The target is an archaeal nucleoside diphosphate kinase.

Target sequence: MEKTLVLIKPDAMVKELAGHIITDLYKTGLRMIGLKLVNIQRELAEQHYSEHREKPFFEELIKHITGELHNQENVIAIVYEGEDAVKKVRELAGKTHPEEASTKTIRGKYGRMHSKTNCFENVIHASDSPESAEREIKLWFEDKEIID

Starting minibinder: GIENRLKQIADEFLAVQKRMRGLSDKEVESYRRFLYRYARELVREEGRYLSDSQLIQKLIDLMNEMFSILFS

Structure prediction before any mutation:
């Protein structure tokens, strides 16, 4: 059965959106088969963004996902399983560009609704292909942390 | 010179992104420090070989790629 990874990013954690996001993800009908609160060490962040290692902004990616910019060191990592899991979660997550995000997606809903300062954010990471999902799940989870 | 022009372009880009994405002042300051450093290094390393227009395009391409990944 196809699996996918979701990360609830530090900026979403600071804004107390985790419950809202998980509620929306539940509506996909996918099975949650892994869930953990992760204290992200630099080594994990570097592996997650390894394909961007040569980019001039690589350090900024690391600062963002480790929570340095948000005083939040923990993220929620989740594994979902089901038919077309990668596609379903990506469609629900919405487009990364704010002007293109549908109001029915997580990014469209929560980028507008949750900020007292009118902050708009793309609040989750979602695996972009089944191949990326397989790699990312093995990076973030041990086999024993997944319930098959 | 061209370095100051690149910094101005970065400031304008970040102002748009702050409004559109609701970035905090702390986030904007971190990104601005990086973009200012990048602009300075770009001019130092490539300024003899690239036109002002080419330097500007390199900065714009980098900022768009960075923000696409940051908020993917």
């Amino acid at each position: 059965m196809e699996k996918t990874l979701v990360l609830i990013k530090p900026d979403a954690m600071v804004k107390e959106l985790a419950g809202h996001i998980i509620t929306d993800l539940y509506k996909t009908g996918l099975r949650m088969i892994g869930l953990k609160l992760v204290n992200i060490q630099r080594e994990l962040a570097e592996q997650h963004y390894s394909e961007h290692r040569e980019k001039p902004f690589f350090e900024e990616l690391i600062k963002h996902i480790t929570g340095e910019l948000h005083n939040q060191e923990n993220v929620i990592a989740i594994v979902y399983e089901g038919e077309d899991a990668v596609k379903k979660v990506r469609e629900l997550a919405g487009k990364t560009h704010p002007e293109e995000a549908s109001t029915k997606t997580i990014r469209g809903k929560y980028g507008r609704m949750h900020s007292k300062t009118n902050c708009f954010e793309n609040v989750i990471h979602a695996s972009d292909s089944p191949e990326s999902a397989e790699r990312e799940i093995k990076l973030w989870f041990e086999d024993k942390e997944i319930i098959d | 010179g061209i370095e100051n022009r690149l910094k101005q372009i970065a400031d304008e880009f970040l102002a748009v992104q702050k409004r559109m994405r609701g970035l905090s002042d702390k986030e904007v300051e971190s990104y601005r420090r990086f973009l200012y450093r990048y602009a300075r290094e770009l001019v130092r390393e490539e300024g003899r070989y690239l036109s002002d227009s080419q330097l500007i395009q390199k900065l714009i391409d980098l900022m768009n790629e960075m923000f696409s990944i940051l908020f993917s």

All structures and binding effects here were predicted from computer models of the interface, not measured.

The first candidate made four substitutions in the binder: E27K, S30G, F34A and M66K. E27 had rested on target H70, S30 on L69, F34 on P56, F57 and E60, and M66 on F57 and E60. It came out far behind the start in the prediction. No reliable pose emerged, though stripping nonpolar surface from around target F57 was a plausible cause.

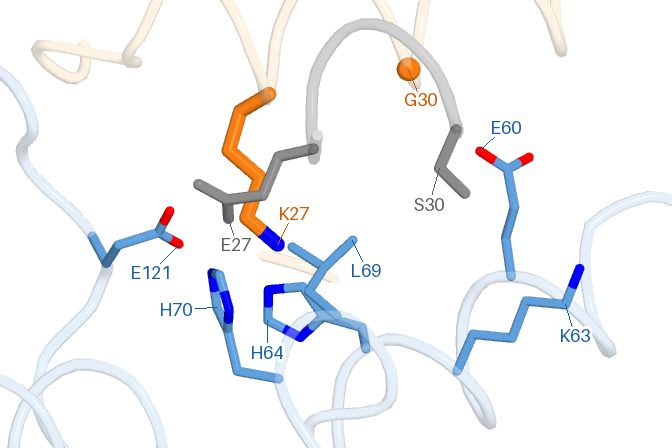
E27K and S30G near target E60, H64, L69 and H70, with old side chains gray, new ones orange and target residues blue. Throughout, dashed lines are the polar contacts of just the one model drawn; the text counts only contacts that most of the models share.

Next came Y38W, M66I and I69Q. Y38 had touched target P56, M66 had covered F57 and E60, and I69 had sat among Y49, H52, F57 and L61. Predicted affinity fell sharply, again without a dependable pose. A polar amide may have suited that largely hydrophobic pocket poorly.

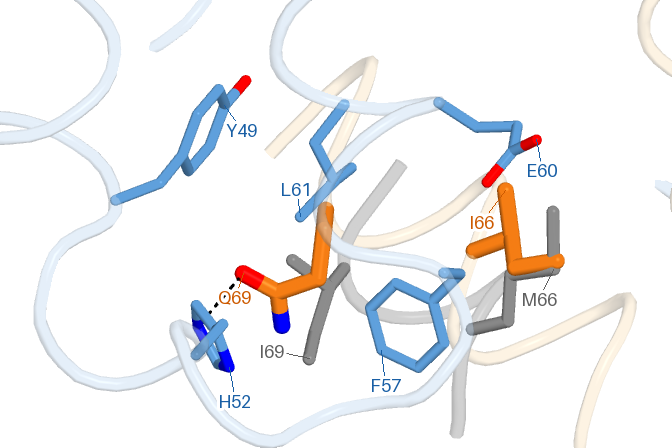
I69Q and M66I with target Y49, H52, F57, E60 and L61.

F34H alone replaced the ring lying against target P56, F57 and E60. The modelled interaction got weaker, and the binder could not be placed with confidence. Histidine is smaller and more polar, so this patch probably preferred phenylalanine's broad, greasy face.

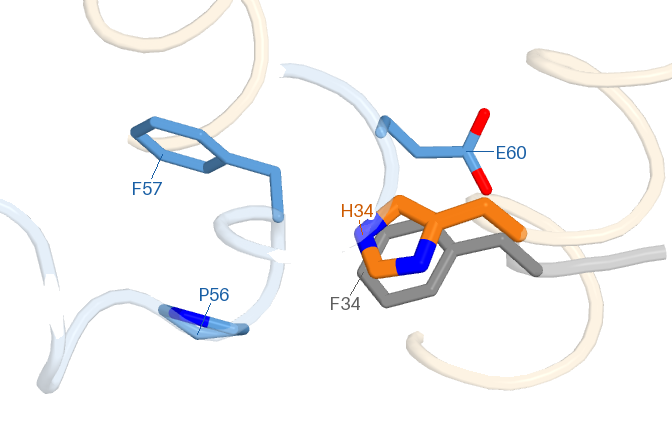
F34H beside target P56, F57 and E60.

M20N changed a first-helix residue that had leaned on target P98. Predicted affinity increased, making this the working design. N20 only grazed target P98, E99, G111 and F120, so the contacts offered no clear explanation.

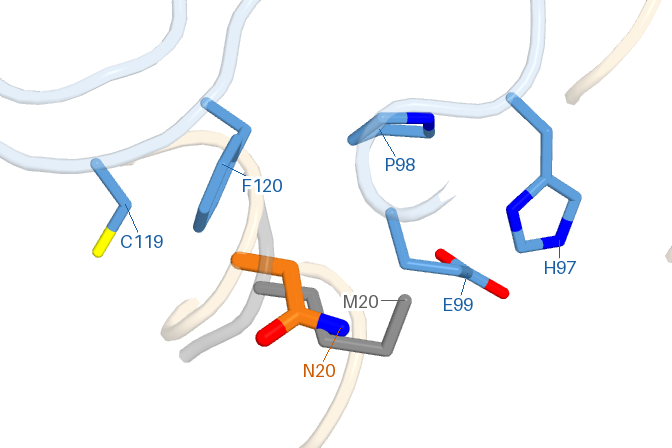
M20N near target H97, P98, E99 and F120.

The next candidate combined the reversal N20M with L35F, E41K and L70M. L35 and E41 had no lasting target contact, while L70 met target L61 and H64 and hydrogen-bonded to K9 through its backbone. It came out behind in the prediction. M70 kept those contacts and added E60, and M20 reached H97, but hydrogen bonds from binder K26 to target E68 and from S30 to E60 disappeared. Those losses, or undoing M20N, may have been responsible.

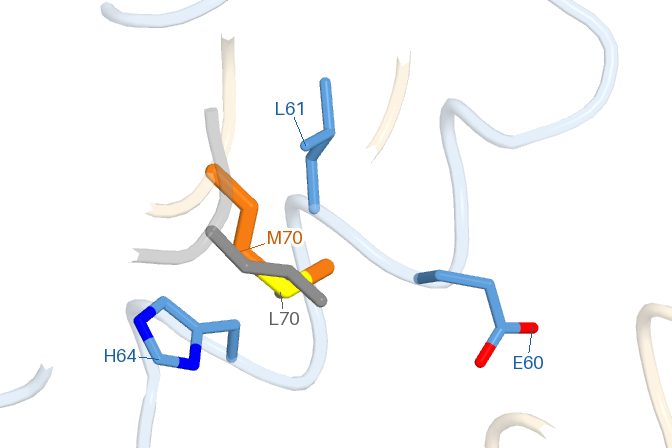
L70M with target E60, L61 and H64.

Y31D, M66F and S72N followed. Y31 had lain on target L69, M66 on F57 and E60, and the terminal S72 had only brushed K9, R107, I124 and H125. Predicted affinity rose, and this became the working design. In a shifted pose, D31 hydrogen-bonded to target H64 despite the nearby negative E60, and F66 extended to L61. N72 hydrogen-bonded to R90, made backbone bonds with K95 and A126, and touched D128. Binder R21 also gained a salt bridge to target E121, while K26 lost its bond to E68. Fuller packing and a better-anchored terminus could both have helped.

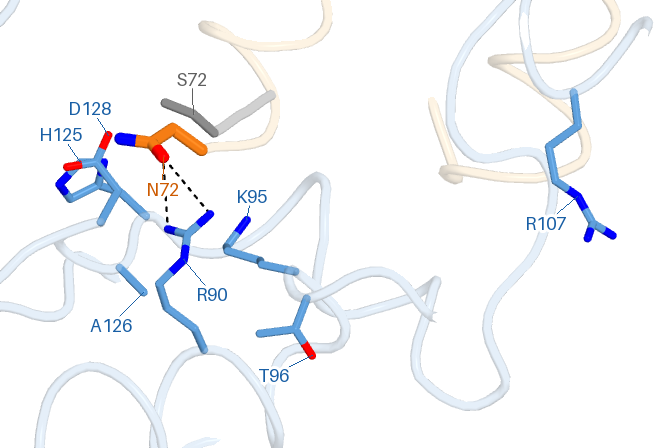
S72N among target R90, K95, A126 and D128.

V16E and N20M, at positions now without steady contacts, were paired with F66M, which removed the ring on target F57, E60 and L61. The modelled interaction got much weaker. M20 touched target H97 and P98, but M66 fell short of L61, and N72 lost its bond to A126. This suggested, without isolating it, that the ring mattered.

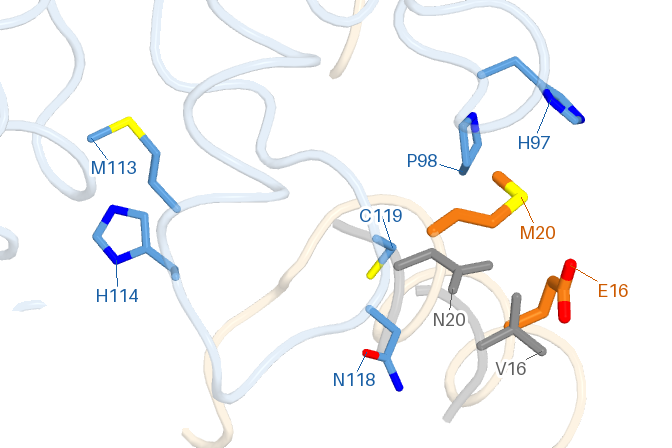
N20M and V16E near target H97, P98, M113 and H114.

Another candidate carried E27T, F66E, I69M and N72L. E27 had hydrogen-bonded to target H64, H70 and N122, F66 and I69 had packed around F57 and L61, and N72 had bonded to R90. Predicted affinity decreased greatly, and no trustworthy pose was found. Putting a carboxylate on hydrophobic surface beside target E60 was likely costly, as was giving up polar anchors.

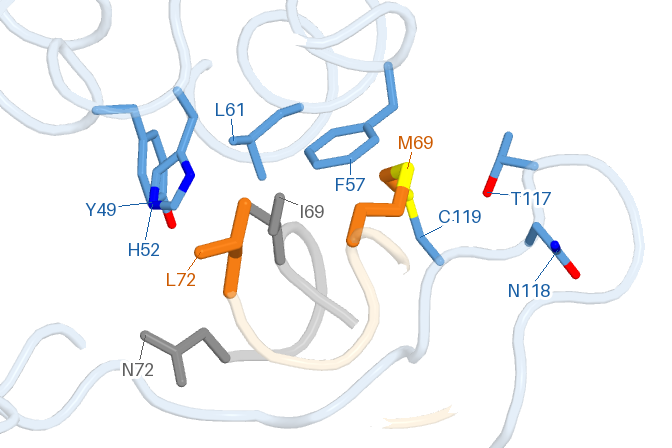
N72L and I69M with target Y49, H52, F57, L61 and N118.

I9L, F34V, R37E and L70M were then tried together. I9 had no steady partner, R37 skimmed target E60, F34 covered P56, F57 and E60, and L70 sat on L61 and H64. The result was far behind in the prediction. M70 preserved leucine's contacts, but the pose moved, V34 missed P56, and N72 lost its bond to A126. Valine was probably too small for that patch.

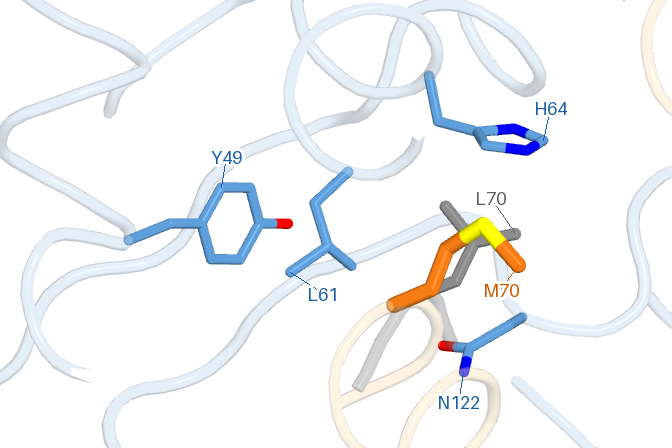
L70M beside target Y49, L61, H64 and N122.

F71E, on its own, altered a residue that rested on target N122 and bonded to K95 through its backbone. Predicted affinity fell. E71 gained a salt bridge to target R107 and a backbone bond to N122, but the binder shifted, breaking the links from R21 to target E121 and from N72 to A126. The new ion pair apparently cost more than it provided.

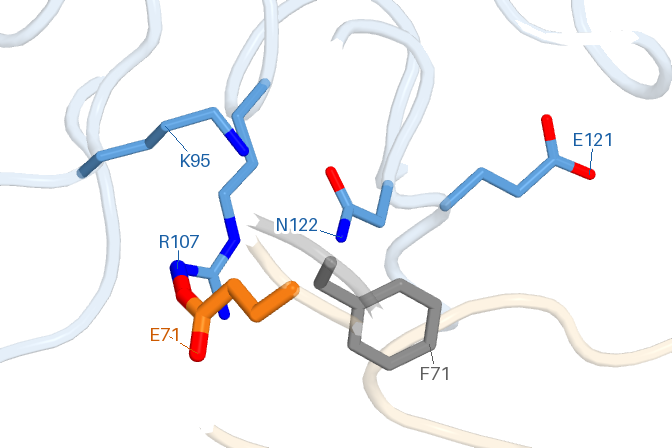
F71E with target K95, R107, E121 and N122.

S24I and R37M changed residues that lightly touched target H70 and E60, respectively, and N72Q lengthened the amide bonded to R90. Predicted affinity stayed about level, so the working design was retained. I24 settled on target H70, and M37 had no steady partner. Q72 traded the R90 and A126 bonds for one to D128 and contact with H125, perhaps an even exchange.

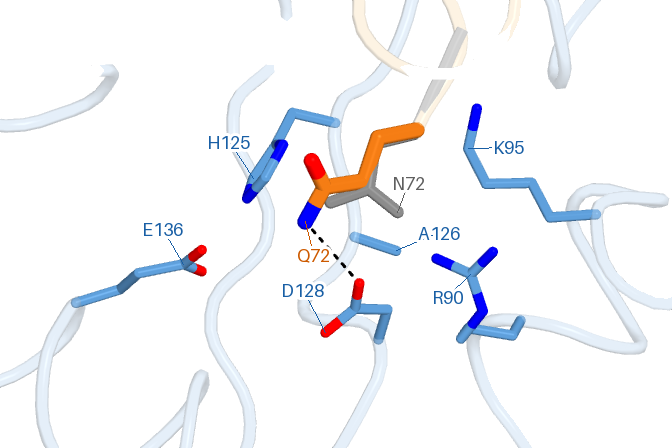
N72Q near target R90, K95, H125, A126 and D128.

R21D, L62F and I69Q came next. R21 had paired with target E121, L62 had lain on P56 and F57, and I69 had filled the pocket by Y49. The modelled interaction became far weaker, with no convincing pose. D21 would have brought like charge toward E121, and glutamine again looked a poor match for the pocket.

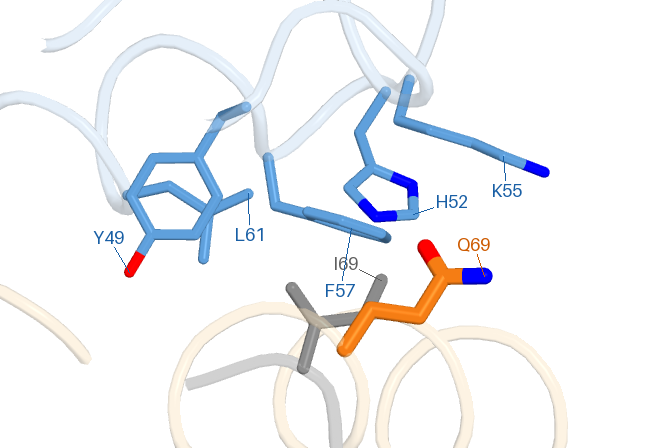
I69Q, laid onto the earlier design's pose, with target Y49, H52, F57 and L61.

F13M, N20D, R21H and F71Q formed the following candidate. F13 had touched target Y110, N20 nothing consistently, R21 E121, and F71 N122 and K95. It came out roughly even in the prediction and was not kept. The Y110 contact and E121 salt bridge went, but D20 and H21 hydrogen-bonded to target N122, possibly compensating. Q71 retained the backbone bond to K95, so an aromatic ring did not seem essential there.

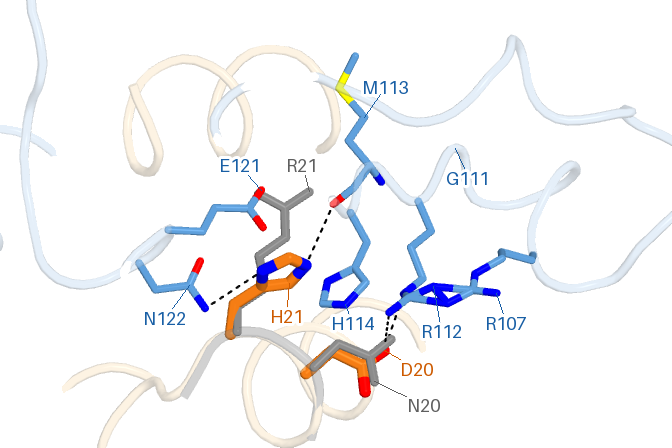
R21H and N20D near target R107, E121 and N122.

E27L, S30A, F34I and Y38F all lay on the second helix. E27 had bonded to target H64, H70 and N122, S30 had bonded to E60, and F34 and Y38 had shared P56. Predicted affinity dropped steeply. In the shifted pose, L27 and A30 made none of those bonds, I34 held only E60, and binder D31 let go of target H64. F38 added F57 and new hydrogen bonds formed elsewhere, apparently too little to offset the damage.

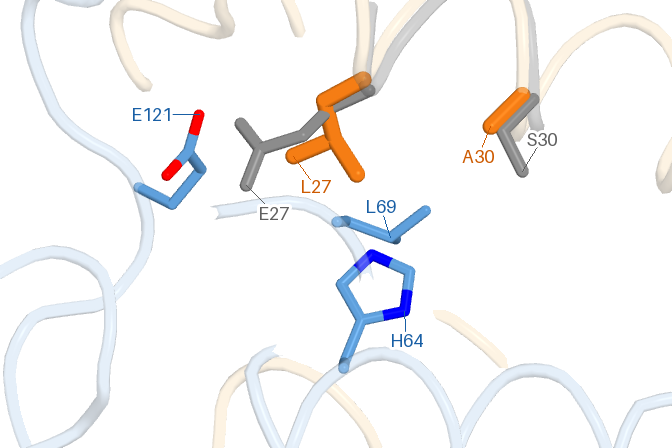
E27L and S30A with target H64, L69 and E121, the old binder laid onto the new pose.

Y36H and S53E, both lacking steady target contacts, were combined with L62V and I69V. L62 had covered target P56 and F57, and I69 had met Y49, H52, F57 and L61. This candidate came out ahead in the prediction and became the working design. V69 kept all of isoleucine's partners, V62 kept only P56, and N72 gained a hydrogen bond to D128. Smaller side chains may have let the helix seat better, though no single substitution could be credited.

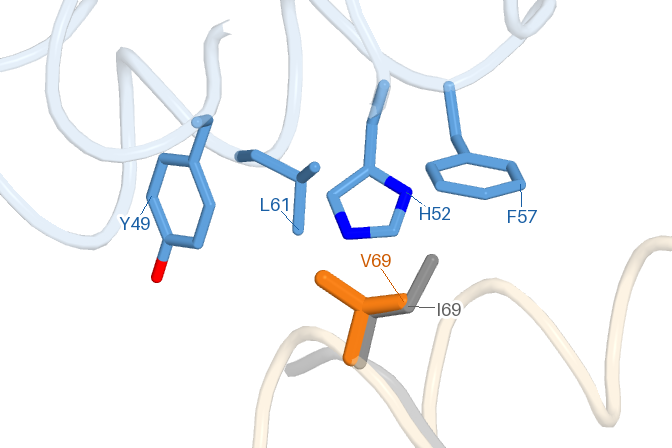
I69V among target Y49, H52, F57 and L61.

E27Y, S30I, V69T and N72D were applied to that design. E27 had bonded to target H64 and H70, S30 to E60, and N72 to R90 and D128, while V69 occupied the pocket. Predicted affinity decreased markedly, leaving no reliable pose. Likely liabilities included lost hydrogen bonds, a hydroxyl in the pocket and an aspartate facing target D128.

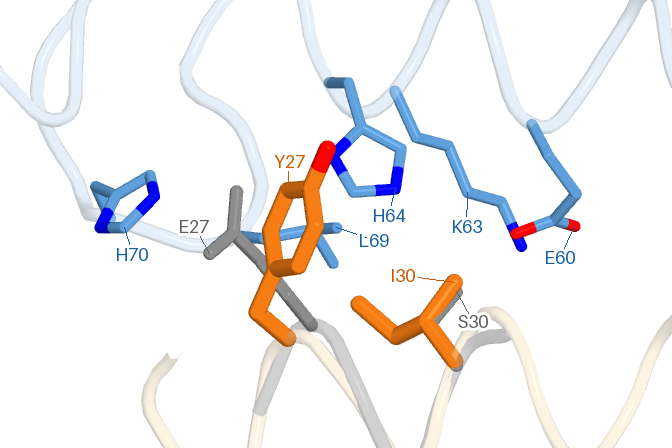
E27Y and S30I, laid onto the earlier design's pose, near target E60, H64, L69 and H70.

G22N and S24M changed the binder's loop, alongside S30R and F34L. G22's backbone had bonded to target K15, S24 had grazed L69 and H70, S30 had bonded to E60, and F34 had spanned P56, F57 and E60. The modelled interaction weakened greatly. The pose moved, with N22 bonding to target F120 and M24 touching C119. R30 made no bond to E60, L34 held only F57, and E27 lost its bond to H64. The new loop contacts presumably could not repay the second helix's losses.

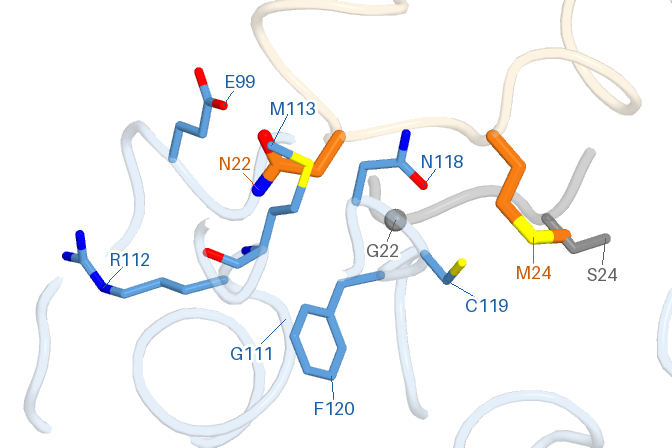
G22N and S24M near target M113, N118, C119 and F120.

N20M, S30H and V62F were also tested. N20 had no steady contact, S30 had met target E60 and L69, and V62 had rested on P56. Predicted affinity fell a long way. M20 found no partner, and H30 kept L69 but lost the E60 bond. F62 added F57, yet binder Y38 came off P56 and N72 lost its bond to D128, hinting at crowding.

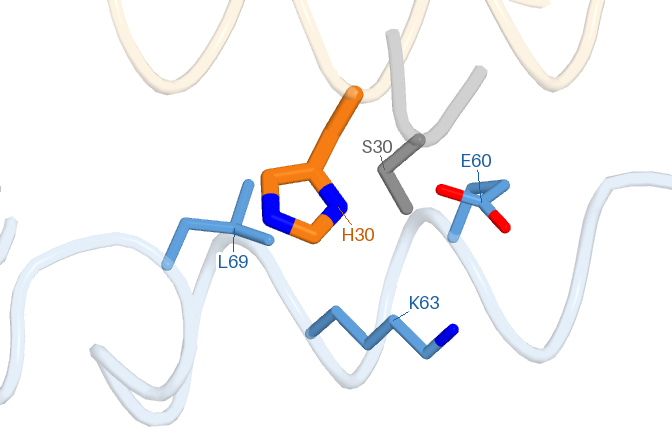
S30H beside target E60, K63 and L69.

The best design overall carried M20N, Y31D, Y36H, S53E, L62V, M66F, I69V and S72N. It came out far ahead of the start in the prediction, with a confidently modelled interface.

Final sequence: GIENRLKQIADEFLAVQKRNRGLSDKEVESDRRFLHRYARELVREEGRYLSDEQLIQKLIDVMNEFFSVLFN

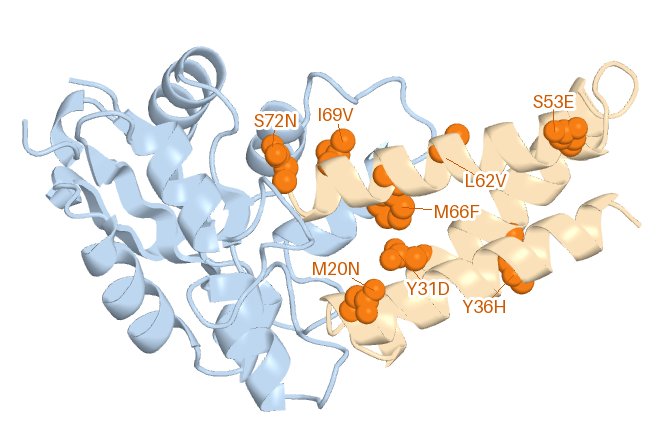
The final complex, with the target pale blue, the binder pale orange and side chains that differ from the start as orange spheres.

For this target, the predictions favor hydrophobic coverage around P56, F57 and L61, supplied by binder F34, Y38, F66 and L70, with compact nonpolar residues at 62 and 69. They also favor a polar rim: binder E27 and D31 at target H64, a small hydroxyl at 30 for E60, E65 paired with K55, and an amide at 72 near R90 and D128. Binder R21 paired with target E121 but appeared replaceable, and asparagine was preferred to methionine at 20.

The predictions argue against smaller or more polar residues at 34, glutamate at 71 and, less directly, polar residues at 69, charges at 66 and bulk at 30 or 62. Only F34H, M20N and F71E were tested alone, so the other preferences are inferences from combined substitutions.